The surface this binder covers is mostly one face of a helix, where alanine, valine, leucine and tyrosine lie among charged side chains, together with a loop near the N-terminus. It belongs to 50S ribosomal protein L29 from Kanagawavirus, and the binder is a 123-residue nanobody. All structures and effects described here come from computation, not from experiment.

Target sequence: MQYLTEKQLRNLSVESLDEIRREVGTSIGSAKHSFEQNGAKADYVHQRLLEKYLTKVKAVLTAKRNVLNQ

Starting nanobody: EVQLVESGGGLVQPGGSLRLSCAASGFTLNTYYSSWVRQAPGKGLEWVAVIMPPADVTDYVDSVKGRFTISRDNAKKSLYLQMNSLRAEDTAVYYCARSEYYGGLFDFGPAVRGQGTLVTVSS

A model of the two together, with the target as the first chain:
Amino acid sequence: MQYLTEKQLRNLSVESLDEIRREVGTSIGSAKHSFEQNGAKADYVHQRLLEKYLTKVKAVLTAKRNVLNQ
Amino acid sequence: EVQLVESGGGLVQPGGSLRLSCAASGFTLNTYYSSWVRQAPGKGLEWVAVIMPPADVTDYVDSVKGRFTISRDNAKKSLYLQMNSLRAEDTAVYYCARSEYYGGLFDFGPAVRGQGTLVTVSS
């Protein structure tokens, strides 16, 4: 999965952004599970990075939905 | 073929600032995580900061949050660490590294990190 810039995210449809939101959520769950199994710091750091990215994706998604629903 | 060269280290007083640079070649900064790690005298390697491209999401060890900033410039194939409000405990050799997540580990071995730049924080 490639982690898009905010500009790139803004150019995507609501449907595509929602798909990305779900994919990032799955990756966060995988990193959490791996951390529970192995205790590796890299899994914890990766989870935190993905959570920050998810926040960006959700912000863009919310902004697009607000514009489309005026 | 992966090459990483750190620079910008030196002697600085507590409270001072330094900017470290890392010139990268043999891989794309846009596809791998990049990290700064450090080794204080007589200690093991400590992860300091990471950046996830191209979104440039970052994370830091708690002891440097609010003082250090990792950044990259893909066009210049460079990674940076801006270090402000430096403290004696920040004294270390600093390495930049290509980081891989697959396998649940950050790999900081010699093949994926540079030779280091010394930062000494002393009055």

Residues are numbered sequentially along each chain, not by an antibody scheme. At the start, the binder's CDR2 loop covers target Tyr3, Leu49, Lys52 and Tyr53, while CDR3 meets target Ala42, Asp43, Val45 and His46. Each variant makes one swap in the working design, meaning the best design so far.

## Variant 1: Pro54

How does glycine in place of Pro54, in CDR2, affect the bound state?

Prediction: The bound state is greatly stabilised, and this becomes the working design.

Proline rests against target Tyr3, whereas glycine only grazes Tyr3 and Thr5. Binder Ala55 loses its contacts with target Tyr3 and Lys56, but binder Tyr33 now hydrogen-bonds to Tyr3 and binder Pro53 settles against it. Glycine's flexibility may let the loop fit around that tyrosine differently.

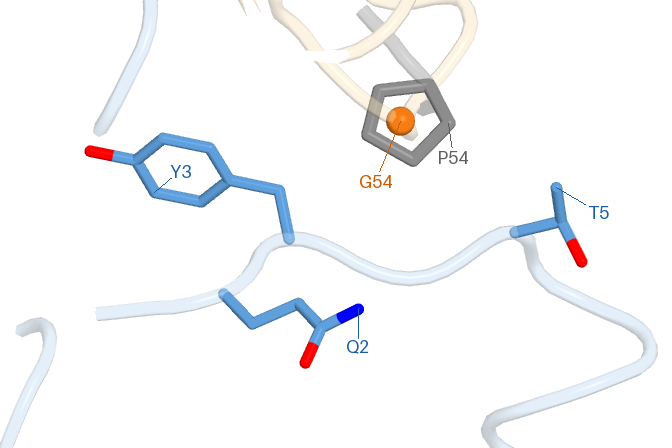
Glycine (orange) in place of Pro54 (gray), with target Gln2, Tyr3 and Thr5 in blue. Only one of the repeated predictions is pictured each time, with dashes for its possible hydrogen bonds; some don't hold up in repeat predictions, and the text doesn't count them.

## Variant 2: Met52

Is tryptophan in place of Met52, in CDR2, enhancing, neutral or detrimental for affinity?

Prediction: Strongly detrimental, so methionine stays.

Methionine nestles among target Tyr3, Leu49, Leu50 and Tyr53. The tryptophan variant yields no reliable bound structure, so its contacts are unknown. A rigid double ring is plausibly too large for this space.

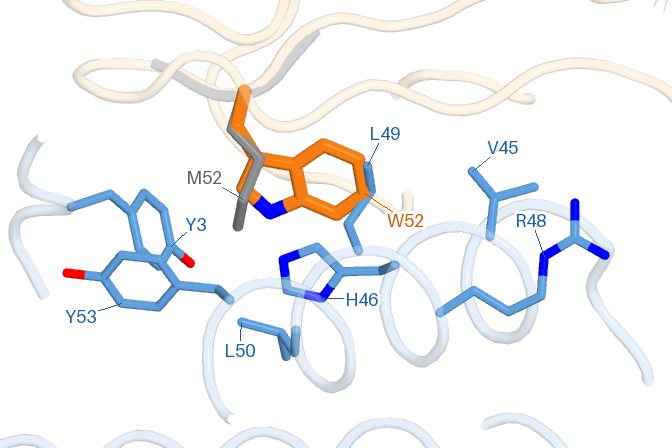
Tryptophan in place of Met52, laid onto the earlier design's pose, with target Tyr3, Val45, His46, Arg48, Leu49, Leu50 and Tyr53.

## Variant 3: Tyr101

Should the variant with arginine in place of Tyr101, in CDR3, bind worse than the working design?

Prediction: No, it should bind better, and the swap is kept.

Tyrosine hydrogen-bonds to target Asp43 and leans on His46, while arginine makes no lasting contact. However, binder Tyr102 takes over at His46, and binder Phe106 reaches target Lys41. The benefit may therefore come from CDR3 resettling.

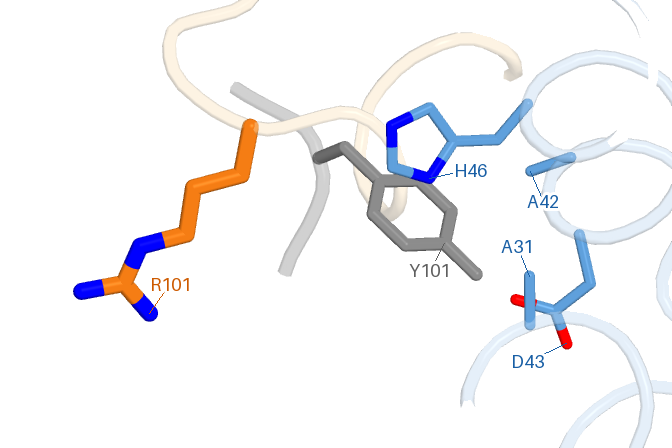
Arginine in place of Tyr101, with target Ala31, Ala42, Asp43 and His46.

## Variant 4: Gly109

Is aspartate in place of Gly109, in CDR3, bad news for binding?

Prediction: No, it is neutral news, and the working design stands.

Neither residue keeps hold of the target, which probably explains why the added negative charge matters so little.

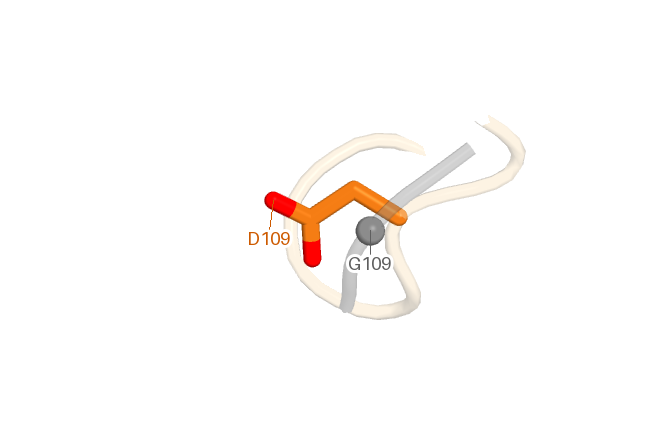
Aspartate in place of Gly109, with no target residue near enough to draw.

## Variant 5: Pro53

What does isoleucine in place of Pro53, in CDR2, do to the bound state?

Prediction: The bound state is destabilised, so proline remains.

Proline sits against target Tyr3, which isoleucine hardly reaches. Binder Ala55 gains a backbone hydrogen bond to target Lys56, but binder Val57 leaves target Tyr53, and binder Asp59 loses its contact with target Leu49 and its salt bridge to Lys52. Proline's ring may hold a loop shape on which these neighbours depend.

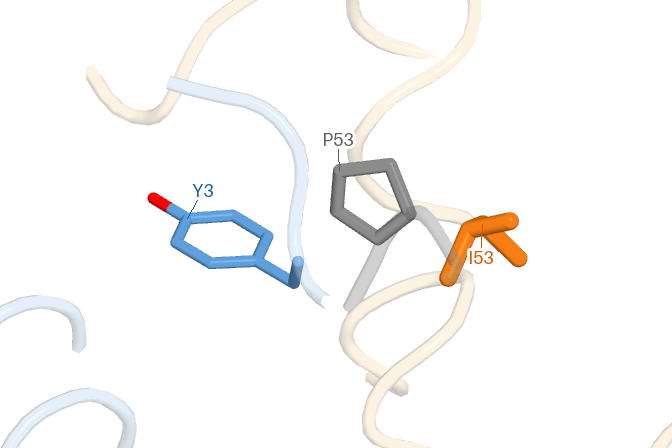
Isoleucine in place of Pro53, with target Tyr3.

## Variant 6: Gly103

How would you classify serine in place of Gly103, in CDR3: enhancing, neutral or detrimental?

Prediction: Enhancing, and serine joins the working design.

Both residues merely brush target Ala42, but the neighbouring binder Tyr102 now lies against it. Serine allows fewer backbone shapes than glycine, so it may help by steadying the loop.

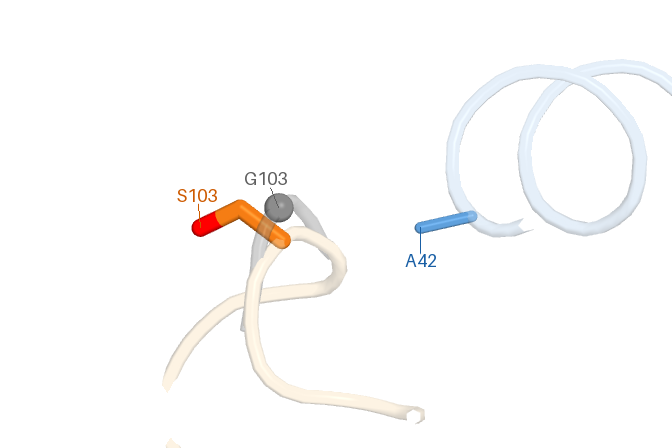
Serine in place of Gly103, with target Ala42.

## Variant 7: Val57

In choosing what to keep, should we expect weaker binding with tryptophan in place of Val57, in CDR2?

Prediction: Yes, far weaker than the working design, which keeps valine.

Valine fits among target Leu49, Lys52, Tyr53 and Lys56, where even the lysines offer nonpolar carbon chains. With tryptophan, the binder cannot be placed with confidence. Crowding against the helix is a likely cause.

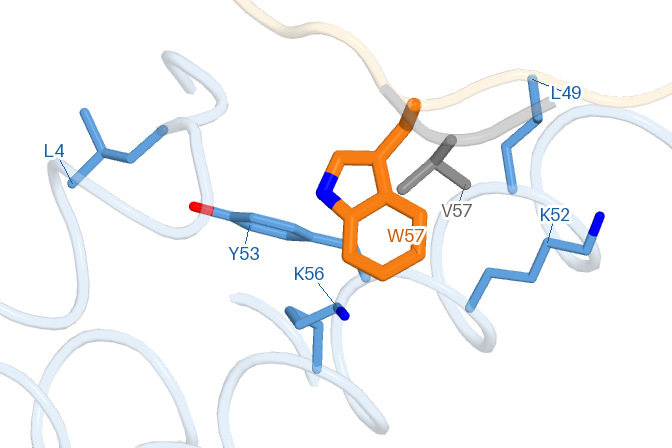
Tryptophan in place of Val57, with target Leu4, Leu49, Lys52, Tyr53 and Lys56.

## Variant 8: Tyr102

Does asparagine in place of Tyr102, in CDR3, spell trouble for binding?

Prediction: Yes, binding suffers badly, and the swap is dropped.

Tyrosine covers target Ala42, Asp43 and His46 and hydrogen-bonds to Asp43. Asparagine maintains none of this. New contacts from binder Tyr33 to target His46, and from binder Met52 to target Tyr53, do not compensate. A short polar amide may be poorly suited to lying against this patch.

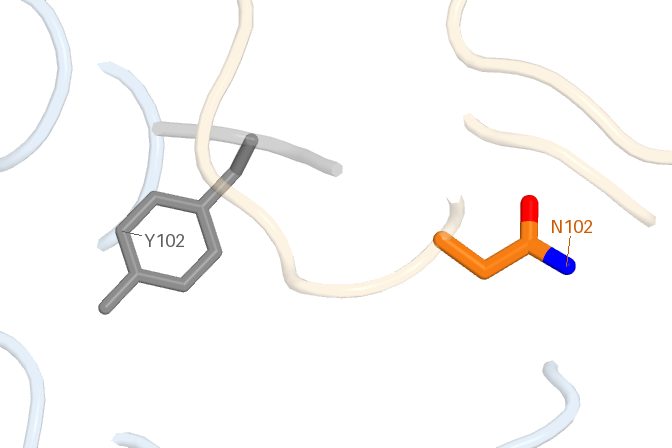
Asparagine in place of Tyr102, with the old binder laid onto the new pose and no target residue near enough to draw.

## Variant 9: Phe106

How would you characterise the impact of histidine in place of Phe106, in CDR3?

Prediction: The bound state is greatly destabilised, so phenylalanine stays.

Phenylalanine spans target Lys41, Ala42 and Val45, whereas histidine only skims Ala42. Both are aromatic, but the smaller, more polar ring is probably a poor match for these methyl groups and the lysine's carbon chain.

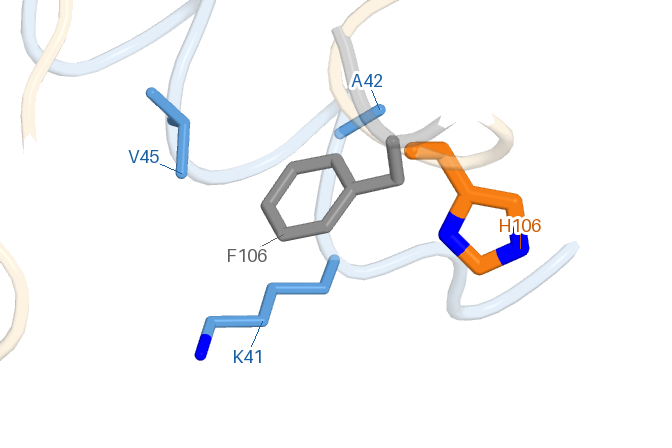
Histidine in place of Phe106, with target Lys41, Ala42 and Val45.

## Variant 10: Val57

For affinity, is phenylalanine in place of Val57 enhancing, neutral or detrimental?

Prediction: Detrimental, and valine is retained.

The ring still meets target Lys52, Tyr53 and Lys56 but misses Leu49. Binder Asp59 loses its salt bridge to Lys52 and binder Tyr102 leaves target Ala42, although binder Met52 gains target Leu50 and Tyr53. As with tryptophan, aromatic bulk seems to disturb the fit.

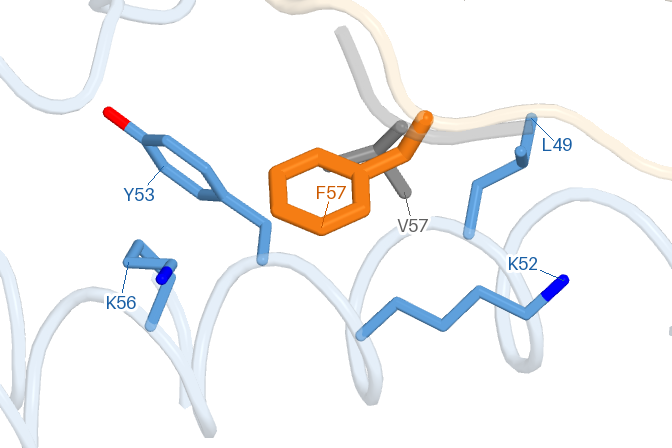
Phenylalanine in place of Val57, with target Leu49, Lys52, Tyr53 and Lys56.

## Variant 11: Pro53

Should a binder with valine in place of Pro53 bind less well than the working design?

Prediction: Yes, much less well, so proline stays.

Proline now both presses against target Tyr3 and shares a backbone-to-backbone hydrogen bond with it. Valine scarcely meets Tyr3, and binder Ala55 lets go of it too. Gains between binder Tyr33 and target His46, and binder Met52 and target Leu50, fall short. Isoleucine was also nonpolar, so proline's backbone constraint is probably what counts.

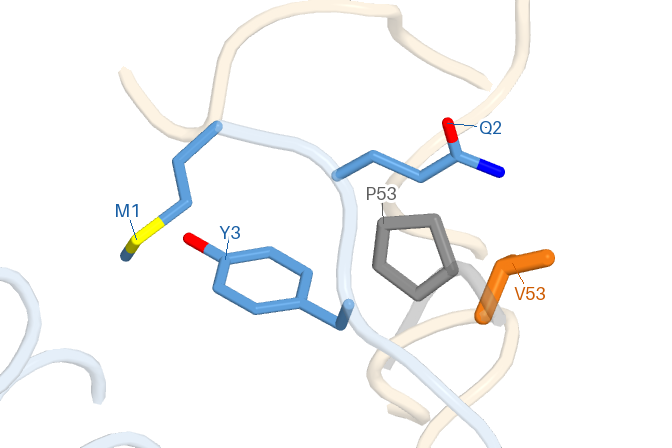
Valine in place of Pro53, with target Met1, Gln2 and Tyr3.

## Variant 12: Tyr102

Frankly, is lysine in place of Tyr102 bad news?

Prediction: Yes, binding suffers greatly, and lysine is set aside.

Lysine keeps contact with target His46 but gives up Ala42 and Asp43, forming no salt bridge with that acid. Binder Tyr33 gains packing and a hydrogen bond at His46. An unpaired charge may be costly here, since it must shed some water to approach the target.

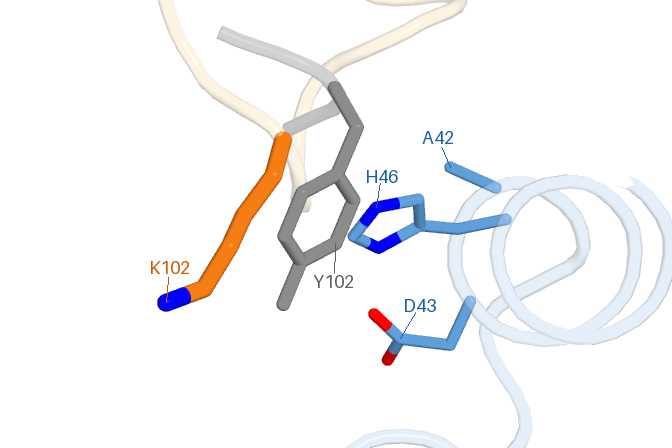
Lysine in place of Tyr102, with target Ala42, Asp43 and His46.

## Variant 13: Tyr102

How does the bound state respond to alanine in place of Tyr102?

Prediction: It is essentially unaltered, and the working design keeps tyrosine.

Alanine holds only target His46, to which binder Tyr33 gains a hydrogen bond. The ring at position 102 and its bond to target Asp43 thus appear dispensable. Lysine made similar contacts and fared far worse, so contacts alone do not explain the difference; the polarity of lysine and asparagine may be their real cost.

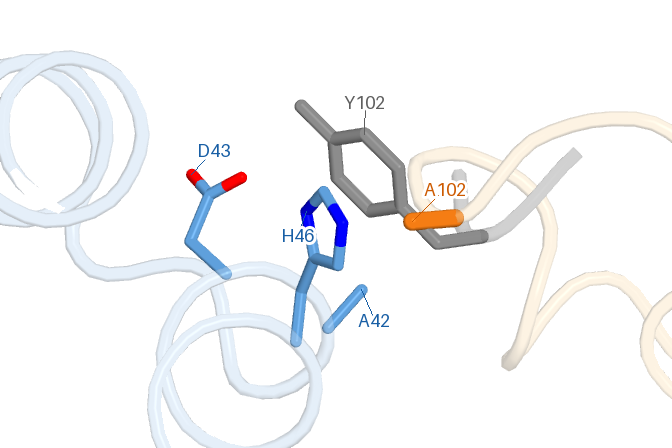
Alanine in place of Tyr102, with target Ala42, Asp43 and His46.

## Variant 14: Met52

Which describes valine in place of Met52: enhancing, neutral or detrimental?

Prediction: Enhancing, and valine is carried forward.

Valine touches target Tyr3 and Leu49, just as methionine does at this stage. Binder Asp62, in the framework, gains a salt bridge to target Arg48, while binder Ala55, Val57 and Tyr102 lose packing against target Tyr53, Lys52 and Asp43, respectively. A compact side chain may let the binder seat differently, which would fit tryptophan's poor showing.

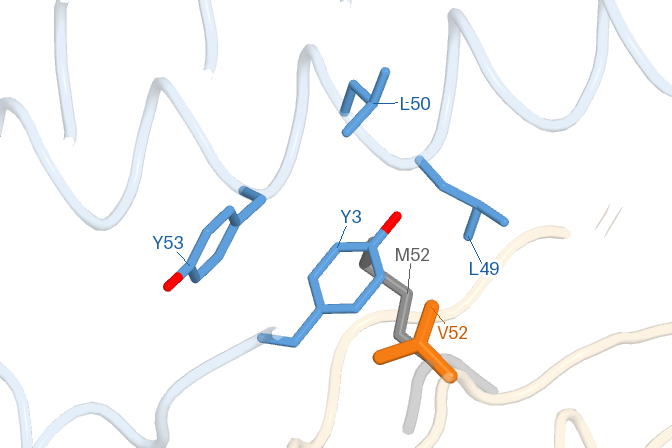
Valine in place of Met52, with target Tyr3, Leu49, Leu50 and Tyr53.

## Variant 15: Tyr102

Now that the binder carries Val52, should alanine in place of Tyr102 make it bind worse?

Prediction: No, about the same as the working design, which is unchanged.

Either side chain rests on target His46 alone. Binder Tyr33 gains a hydrogen bond to target Tyr3, while binder Asp62 loses its bridge to target Arg48, and these changes may roughly cancel.

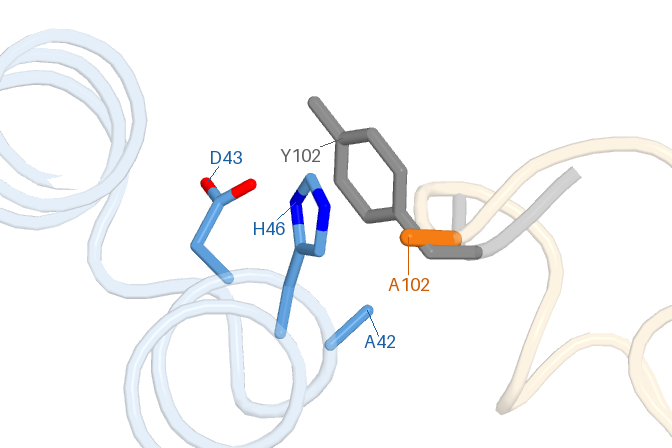
Alanine in place of Tyr102, beside target Ala42, Asp43 and His46.

## Variant 16: Phe106

Is glutamine in place of Phe106 bad for binding?

Prediction: Yes, binding falls sharply, so phenylalanine remains.

Phenylalanine's coverage of target Lys41, Ala42 and Val45 shrinks to a faint touch on Ala42. Binder Trp47 picks up Lys41 and binder Tyr33 hydrogen-bonds to target Tyr3, but binder Asp62 parts from target Arg48. Together with histidine, this suggests that the patch needs a broad nonpolar partner.

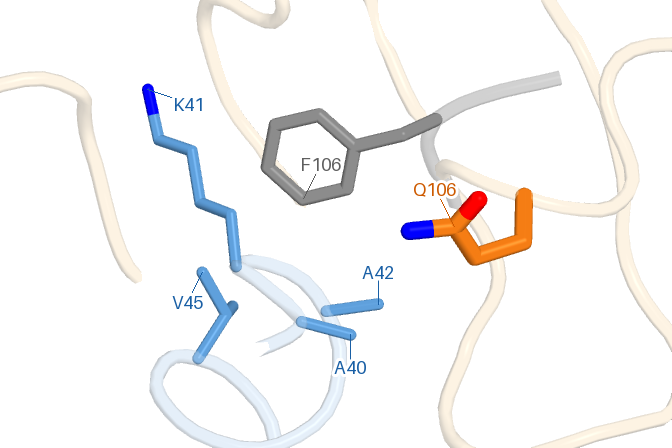
Glutamine in place of Phe106, with target Ala40, Lys41, Ala42 and Val45.

## Variant 17: Leu105

What impact does valine in place of Leu105, in CDR3, have on the bound state?

Prediction: It is strongly destabilised, and leucine stays.

Leucine only grazes target Val45, and valine has no persistent contact, while binder Tyr102 gains a hydrogen bond to target Asp43. These changes do not explain so large a loss. Leucine might support the loop's shape beside binder Phe106.

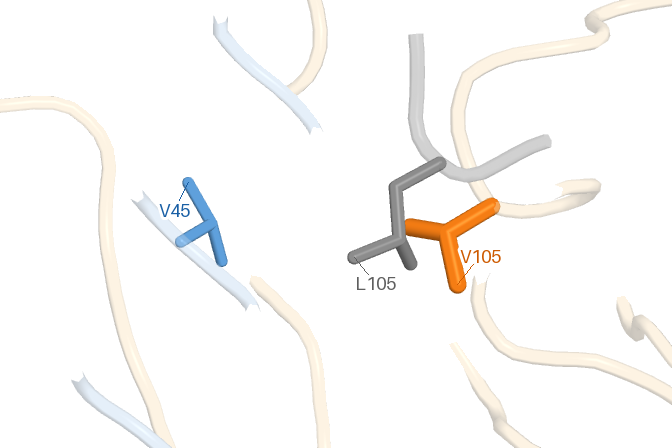
Valine in place of Leu105, with target Val45.

## Variant 18: Val57

Should we expect isoleucine in place of Val57 to weaken binding?

Prediction: No, it should bind about as well, and the working design keeps valine.

Isoleucine preserves the contacts with target Leu49, Tyr53 and Lys56 and also reaches Lys52. The site seems to have room for an extra carbon, though not for the aromatic rings.

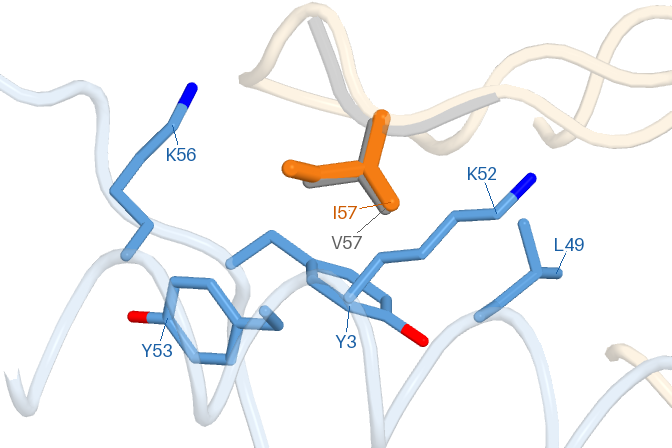
Isoleucine in place of Val57, with target Tyr3, Leu49, Lys52, Tyr53 and Lys56.

## The resulting design

The best design overall is variant 14, with valine in place of Met52, glycine in place of Pro54, arginine in place of Tyr101 and serine in place of Gly103. It is predicted to bind far better than the start, with a confidently modelled interface.

Final nanobody: EVQLVESGGGLVQPGGSLRLSCAASGFTLNTYYSSWVRQAPGKGLEWVAVIVPGADVTDYVDSVKGRFTISRDNAKKSLYLQMNSLRAEDTAVYYCARSERYSGLFDFGPAVRGQGTLVTVSS

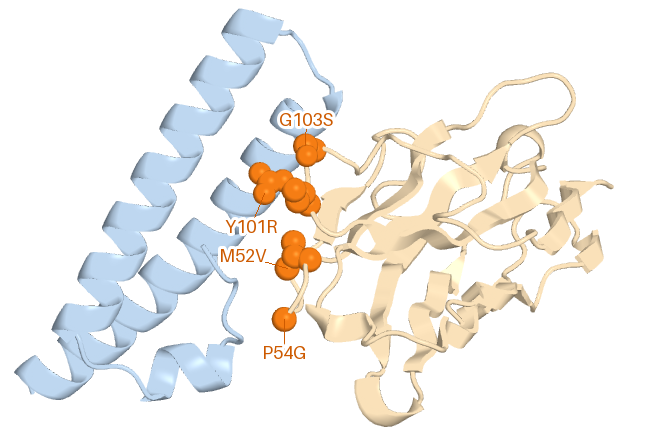
The whole final complex, with the target pale blue, the binder pale orange and the side chains that differ from the start as orange spheres.

## What this target wants

The predictions favour compact nonpolar side chains over target Tyr3, Leu49 and Tyr53: valine at binder position 52, and valine or isoleucine at 57. They also favour proline at 53 followed by glycine, probably for loop shape. In the final model, binder Tyr33 and Ala55 meet target Tyr3, and binder Trp47 and Val50 cover target Val45 and Leu49. Binder Asp59 pairs with target Arg48 and Lys52, and binder Asp62 with Arg48, although none of these supporting positions is varied.

In CDR3, the predictions favour phenylalanine at 106 against target Lys41, Ala42 and Val45, with leucine at 105, arginine at 101 and serine at 103 despite their limited direct contact. Binder position 102, facing target His46, accepts tyrosine or alanine.

On the binder, the predictions argue against tryptophan at 52, large aromatic rings at 57, valine or isoleucine at 53, asparagine or lysine at 102, valine at 105 and polar side chains at 106.